Client: What is the target, and where does the binder sit?

Consultant: It is a DUF6966 domain-containing protein from Enterobacteriaceae, possibly just one domain of it. The site lies on helices, one near the N-terminus and one later in the chain. Every structure and binding outcome here comes from computation, not measurement.

Client: The target sequence is: MKSDIQVLLNKIIELLVSCNESVWSKKLIYFREQLDSDYEQALLGIRSIFAGAGSFNDLILQNNGKMLREENNALNRLQDELYSLTKAEISARNI

The starting nanobody, numbered sequentially rather than by an antibody scheme, is: DVQLQASGGGSVQAGGSLRLSCVASQNIDTSFVLGWYRQVPGSQRERVALIIEDKIHYAGSVEGRFTISRDNAKNSIYLQMNNLKPEDSAVYYCRALYVREYWGQGTQVTVSS

Predicted starting complex, target first:
């Protein structure tokens, strides 16, 4: 569902912003806006950020060089949910 | 739509404590990002504390002194503020984020030297 993806993006964006991660938060804000203007392109775009080396899955949240363990655990759970829901939506729409 | 009602502000001397409350008009569960923000006139709202997926995040300036919590039975969010400093003086706003964001009306906190 579109609203479930919007909620997941909002959670991830807030987490990234709270950890001063601006590069990925800006990318996700772009996709969040695109969900309203071109939903199917947004779904394909979101799925694509999980592909390959240097992908969203490789992101490690840190503060002044120190890894943020609990924040990274939360991010990983939210990333998994976002990926799973995006794949399900793409499949349900046959795109 | 979610309506938020903030309360608990007031005047206190430095070193004192206050507890802010924010009551939501409907259930607020783990699918909401919940938080407290504060603002002094002429500045942008500053994030104070967040709850995301039951994990809590504080601004560095308040960590160890402030505690955010929630009571699902009362649809309420709290901010316990201990060891208050004059720089904590601001209007405090609660926020709930789902698909859209919802803000409380604000409650004034004034900390005197």
């Amino acid at each position: 569902m579109k609203s479930d993806i919007q909620v997941l993006l909002n959670k991830i964006i807030e987490l990234l912003v709270s950890c001063n991660e601006s590069v990925w938060s800006k990318k996700l804000i772009y996709f969040r806006e695109q969900l309203d203007s071109d939903y199917e392109q947004a779904l394909l775009g979101i799925r694509s950020i999980f592909a390959g080396a240097g992908s969203f899955n490789d992101l490690i949240l840190q503060n002044n060089g120190k890894m943020l363990r609990e924040e990274n655990n939360a991010l990983n759970r939210l990333q998994d949910e976002l990926y799973s829901l995006t794949k399900a939506e793409i499949s349900a729409r046959n795109i | 739509d979610v309506q938020l009602q903030a309360s608990g502000g007031g005047s206190v001397q430095a070193g004192g404590s206050l507890r802010l409350s924010c009551v939501a008009s409907q259930n607020i569960d783990t699918s909401f990002v919940l938080g407290w923000y504060r603002q002094v006139p002429g500045s942008q709202r500053e994030r104070v504390a967040l709850i995301i997926e039951d994990k809590i995040h504080y601004a560095g300036s308040v960590e160890g002194r402030f505690t955010i919590s929630r009571d699902n039975a009362k649809n309420s969010i709290y901010l316990q503020m201990n060891n208050l400093k004059p720089e904590d003086s601001a209007v405090y706003y609660c926020r709930a984020l789902y698909v859209r964001e919802y803000w409380g009306q604000g409650t004034q906190v004034t900390v005197s030297s």

What does the variant with T30N in CDR1 and L97W in CDR3 do?

Consultant: It is predicted to weaken binding greatly. In the incumbent, our best design so far, binder Thr30 makes a backbone hydrogen bond with target Lys11, and binder Leu97 rests against target Asn10 and Glu14. The variant has no reliable pose, and neither substitution can be blamed alone.

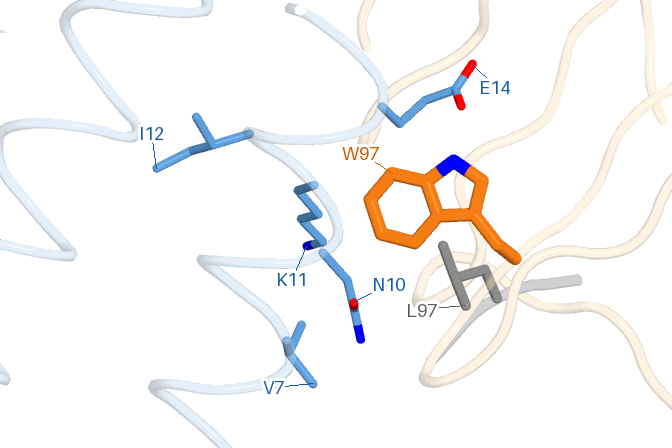
L97W beside target Asn10, Lys11 and Glu14, with the old side chain gray, the new one orange and target residues blue. These views use one predicted model apiece and draw its polar contacts as dashes; a bond that most other predictions lack is treated as absent in the text.

Client: What about T30F?

Consultant: This is expected to be a much weaker binder, with no dependable placement. The original bond to target Lys11 is a backbone one, so the contacts don't explain the loss.

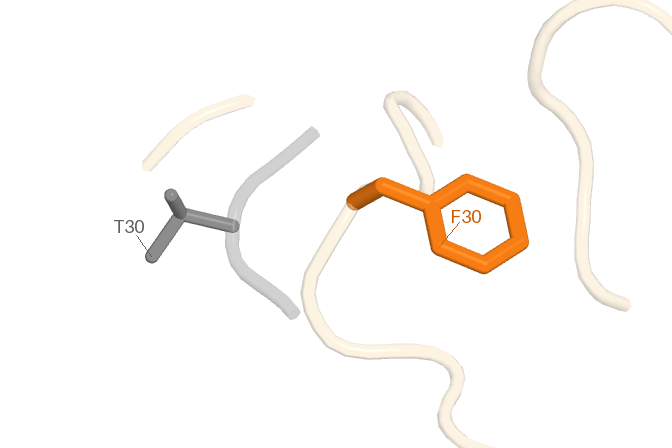
T30F overlaid on the incumbent's pose, with no target residue near enough to draw.

Client: And S31L in CDR1 with Y98F in CDR3?

Consultant: The pair is predicted to diminish binding sharply. Binder Ser31 only grazes target Val7 and Lys11, while binder Tyr98 lies against Val7 and makes a backbone hydrogen bond with Asn10. The variant's pose is uncertain, and either added bulk or the missing tyrosine hydroxyl could be responsible.

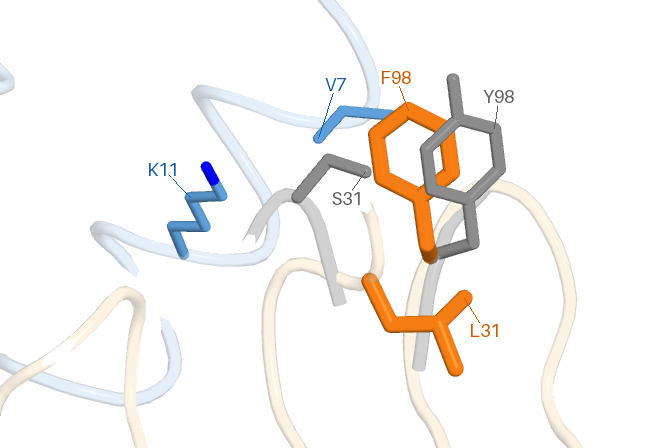
Y98F and S31L overlaid on the incumbent's pose, near target Val7 and Lys11.

Client: How does L97H fare?

Consultant: It is predicted to weaken binding severely, leaving no trustworthy pose. A polar, rigid ring may fit poorly where leucine meets target Asn10 and Glu14.

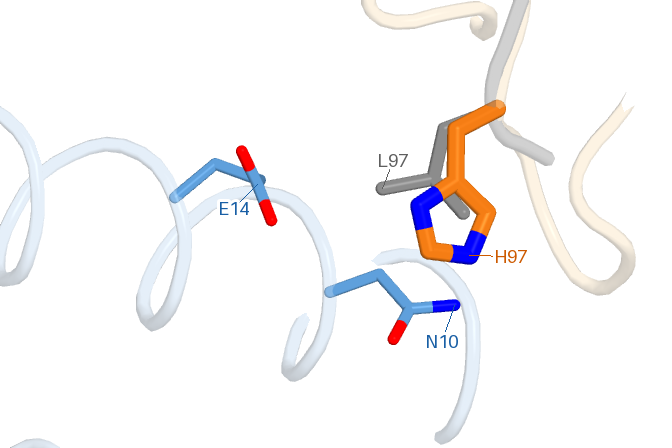
L97H overlaid on the incumbent's pose, by target Asn10 and Glu14.

Client: And L97M?

Consultant: Expect a far weaker binder. Methionine still touches target Asn10 and Glu14, so the contacts offer no explanation. Leucine's branched shape may matter beyond being hydrophobic.

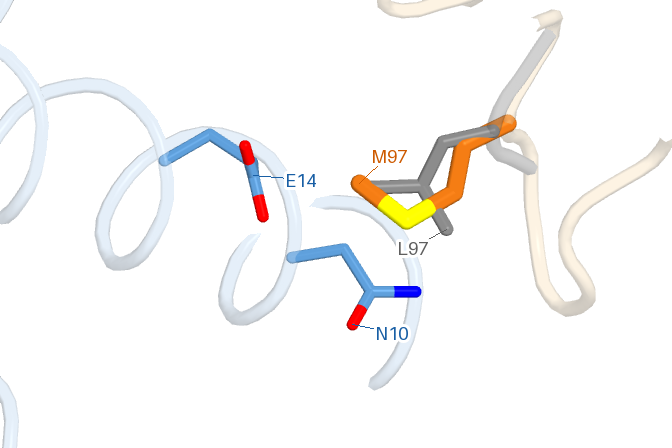
L97M with target Asn10 and Glu14.

Client: What happens with V99S in CDR3?

Consultant: It is predicted to diminish binding. Like valine, serine touches target Ser3 and has the backbone hydrogen bond with Asn10. Perhaps the smaller, polar side chain buries less surface.

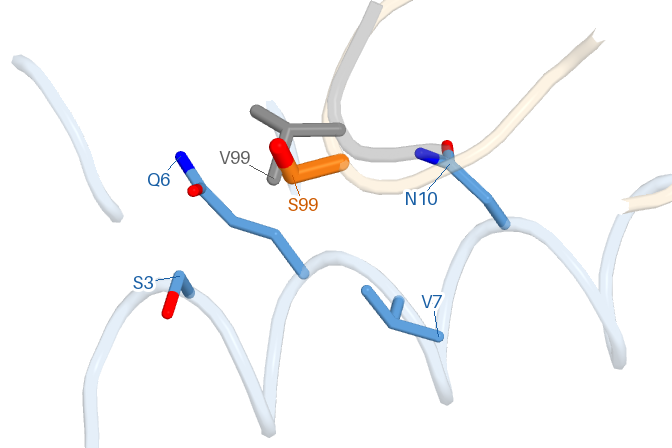
V99S among target Ser3, Gln6, Val7 and Asn10.

Client: What about R95N, also in CDR3?

Consultant: It is predicted to weaken binding drastically. Binder Arg95 forms a salt bridge with target Glu14, which short, neutral asparagine cannot replace. That plausibly explains why no convincing pose emerges.

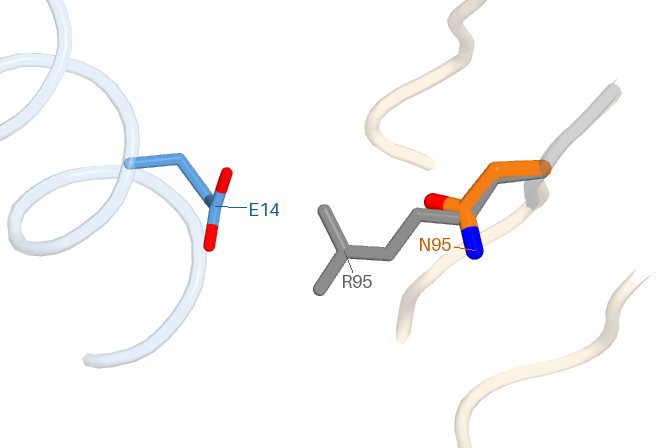
R95N overlaid on the incumbent's pose, with target Glu14.

Client: And T30S together with I52F in CDR2?

Consultant: That is expected to be a much weaker binder, without a settled pose. Binder Ile52 nestles against target Glu14 and Leu15, where a phenyl ring might crowd. Thr30, bonded to target Lys11, also changes, so the cause stays open.

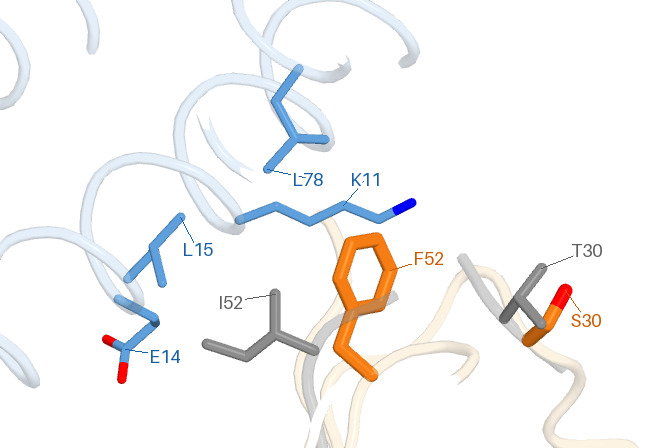
I52F and T30S overlaid on the incumbent's pose, near target Lys11, Glu14, Leu15 and Leu78.

Client: What does S31A do?

Consultant: It is predicted to diminish binding greatly, and the placement becomes unreliable. Serine's faint contact with target Val7 and Lys11 hardly accounts for that. Its hydroxyl might support the loop's shape.

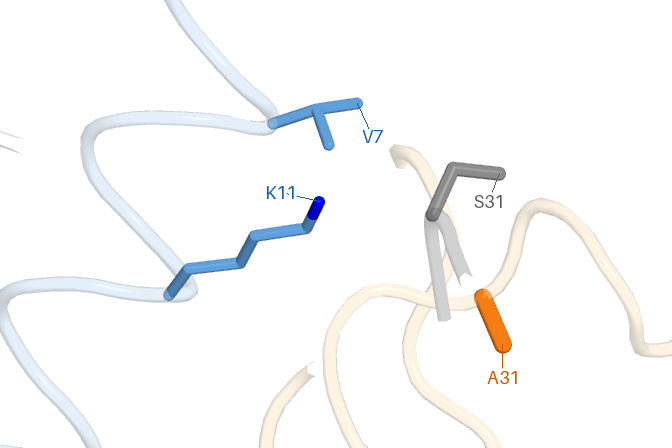
S31A overlaid on the incumbent's pose, by target Val7 and Lys11.

Client: How about L50W in CDR2?

Consultant: A far weaker binder is expected. Binder Leu50 just brushes target Glu14 and Ser18, and with tryptophan there is no credible pose. There may be too little room for the large ring.

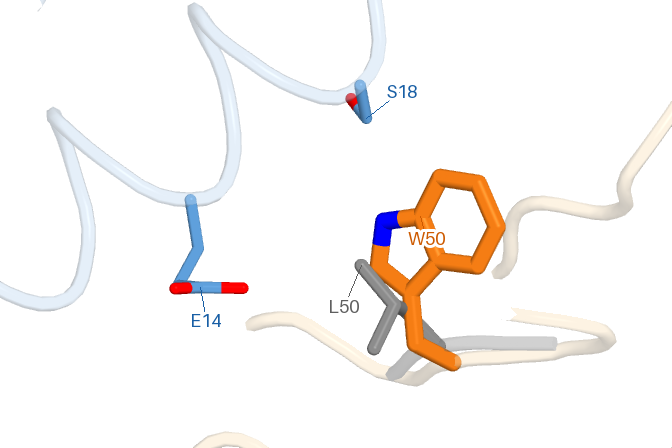
L50W overlaid on the incumbent's pose, near target Glu14 and Ser18.

Client: And T30I with L97F?

Consultant: Together they are predicted to weaken binding heavily. The pose is too uncertain to say what becomes of the contacts with target Lys11, Asn10 and Glu14. Other single substitutions at both positions are costly, so either could contribute.

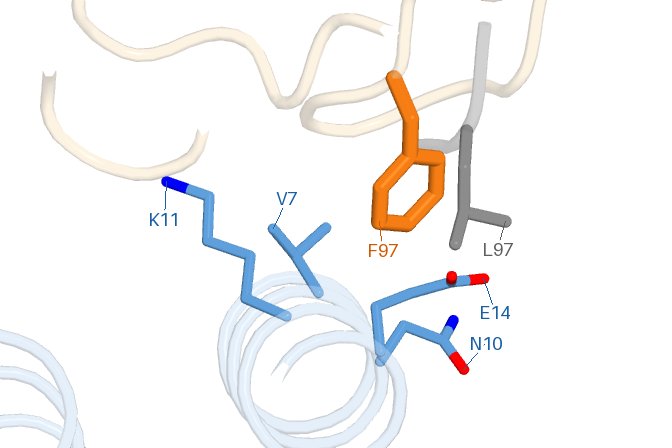
L97F beside target Val7, Asn10, Lys11 and Glu14.

Client: What about K55E in CDR2?

Consultant: It is predicted to diminish binding steeply, with no firm placement. Binder Lys55 skims target Glu70, Ala74 and Arg77. A glutamate there may be repelled by Glu70 and nearby Glu71.

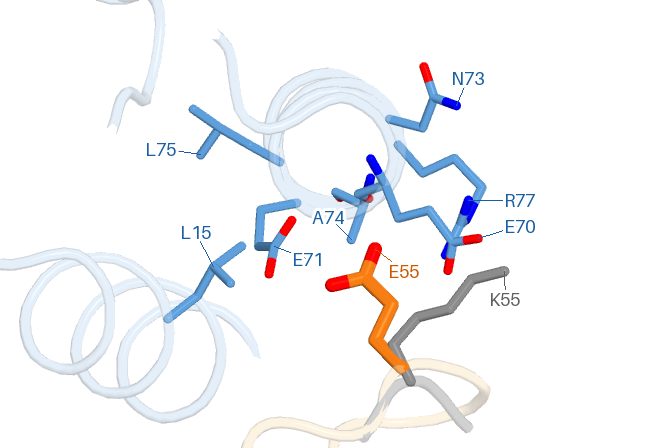
K55E overlaid on the incumbent's pose, near target Glu70, Glu71, Ala74 and Arg77.

Client: How do L50G and V99Y fare together?

Consultant: They are predicted to leave binding about the same. Glycine gives up leucine's light touch on target Glu14 and Ser18, tyrosine keeps valine's contacts with Ser3 and Asn10, and binder Lys55 now leans on target Glu70. The substitutions could both be neutral or could offset each other. The starting design remains the incumbent.

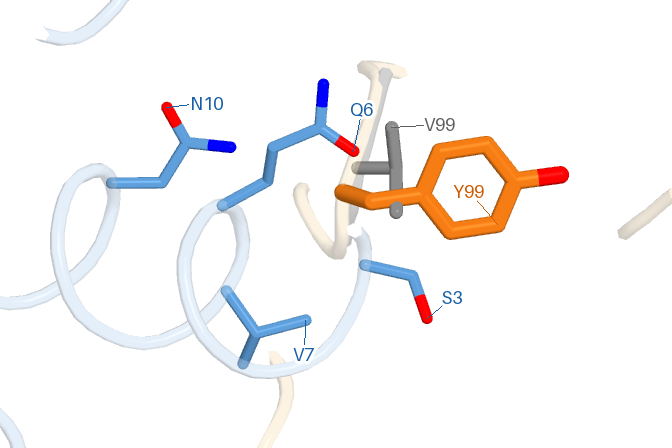
V99Y among target Ser3, Gln6, Val7 and Asn10.

Client: What does H57K in CDR2 do?

Consultant: It is predicted to strengthen binding. Histidine touches and hydrogen-bonds to target Glu71, whereas lysine forms a salt bridge with it and reaches Ser18. Binder Lys55 also settles against target Glu70. A long, positive side chain seems to suit this acidic patch, and the variant becomes the incumbent.

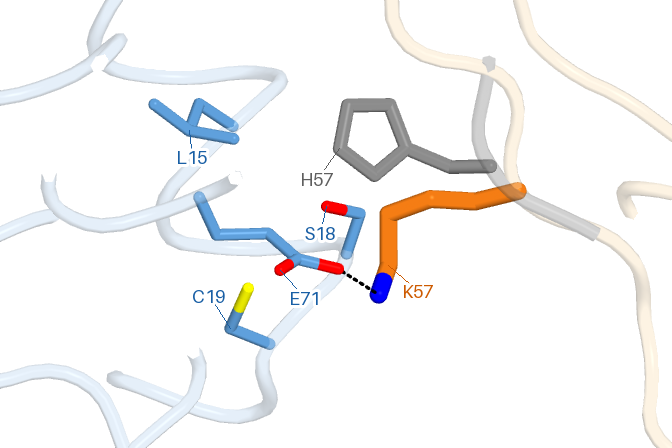
H57K with target Leu15, Ser18, Cys19 and Glu71.

Client: And E53I, in CDR2 of that incumbent?

Consultant: This is expected to be a far weaker binder, with no reliable pose. Binder Glu53 lies against target Lys11 and Leu78 and forms salt bridges with Lys11 and Arg77. Isoleucine removes the negative charge, probably the main loss.

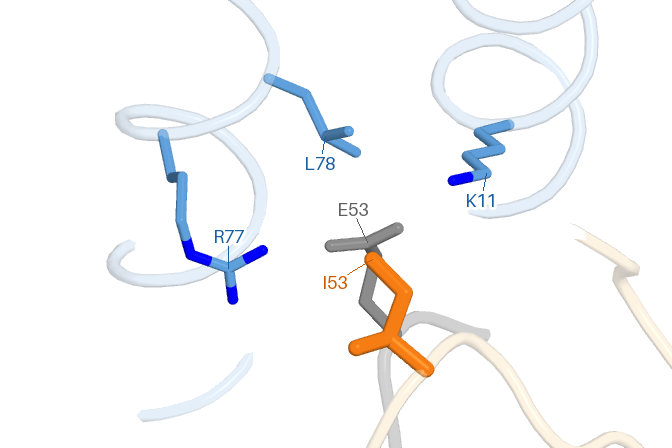
E53I overlaid on the incumbent's pose, near target Lys11, Arg77 and Leu78.

Client: What about E53P?

Consultant: Proline is predicted to weaken binding greatly, again leaving the placement uncertain. It cannot pair with target Lys11 or Arg77 either, and it may distort the loop.

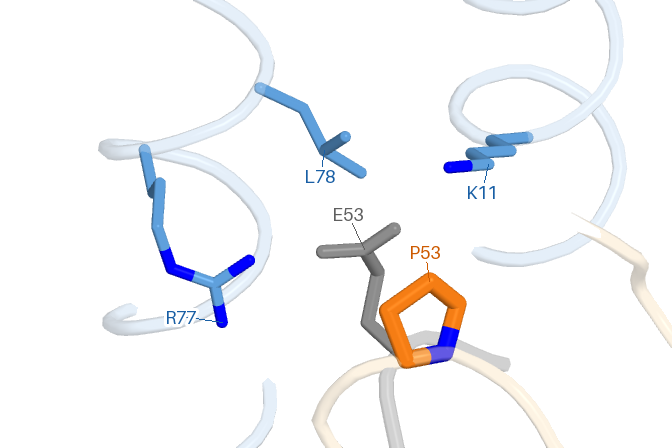
E53P overlaid on the incumbent's pose, near target Lys11, Arg77 and Leu78.

Client: And E53D with Y98R?

Consultant: The combination is predicted to boost binding. The shorter aspartate keeps the salt bridge to target Lys11 but lets go of Arg77 and Leu78, and binder Ile52 now touches Lys11 too. Arginine retains tyrosine's contact with target Val7 and the backbone hydrogen bond with Asn10. Neither substitution can be credited alone, though the result suggests Lys11 is the acid's more important partner. Both join H57K in the new incumbent.

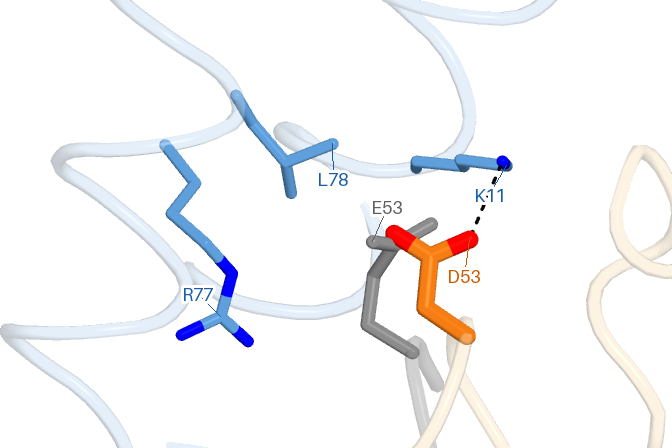
E53D with target Lys11, Arg77 and Leu78.

Client: How does K55L fare?

Consultant: It is expected to be a stronger binder. In the incumbent, binder Lys55 touches target Glu70 and forms a salt bridge with it. Leucine gives up the bridge but spreads across Glu70, Glu71 and Ala74. Covering the alanine and the glutamates' carbon stems apparently outweighs that charge pair. This variant becomes the incumbent.

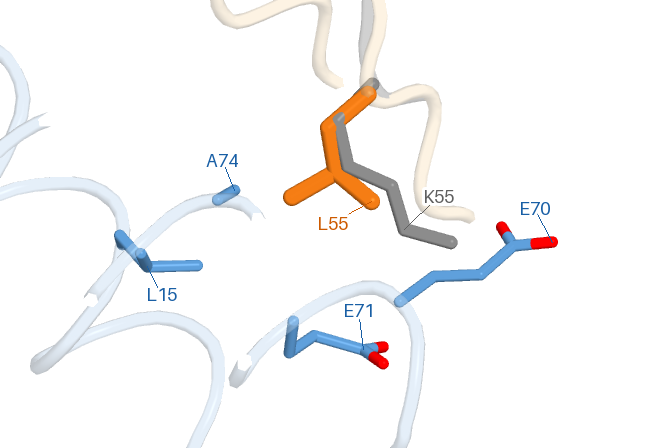
K55L against target Leu15, Glu70, Glu71 and Ala74.

Client: Which design is best overall?

Consultant: The one carrying E53D, K55L, H57K and Y98R. It is expected to be a much stronger binder than the start, and its interface is modelled with confidence.

Its sequence is: DVQLQASGGGSVQAGGSLRLSCVASQNIDTSFVLGWYRQVPGSQRERVALIIDDLIKYAGSVEGRFTISRDNAKNSIYLQMNNLKPEDSAVYYCRALRVREYWGQGTQVTVSS

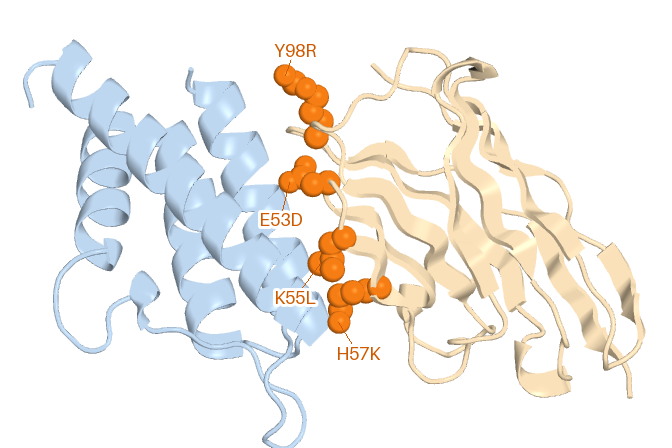
The final complex, with the target pale blue, the binder pale orange and side chains that differ from the start as orange spheres.

Client: So what does this target want from a binder?

Consultant: The predictions favor three charge pairs: binder Asp53 with target Lys11, binder Arg95 with target Glu14, and binder Lys57 with target Glu71. Around them they favor aliphatic side chains, with binder Leu55 over target Glu70, Glu71 and Ala74, Ile52 against Lys11, Glu14 and Leu15, and Leu97 against Asn10 and Glu14. Binder Val33 and Arg47 add contacts but are never varied.

In CDR3, binder positions 98 and 99 hold backbone hydrogen bonds to target Asn10, and they accept arginine and tyrosine respectively, each seen only alongside another substitution. Binder Thr30 and Ser31 are best kept, although their contacts don't show why.

The predictions disfavor removing the charge at binder positions 53 or 95, and placing an acid at 55, tryptophan at 50 or serine at 99. They also disfavor every replacement tried for Leu97, even methionine.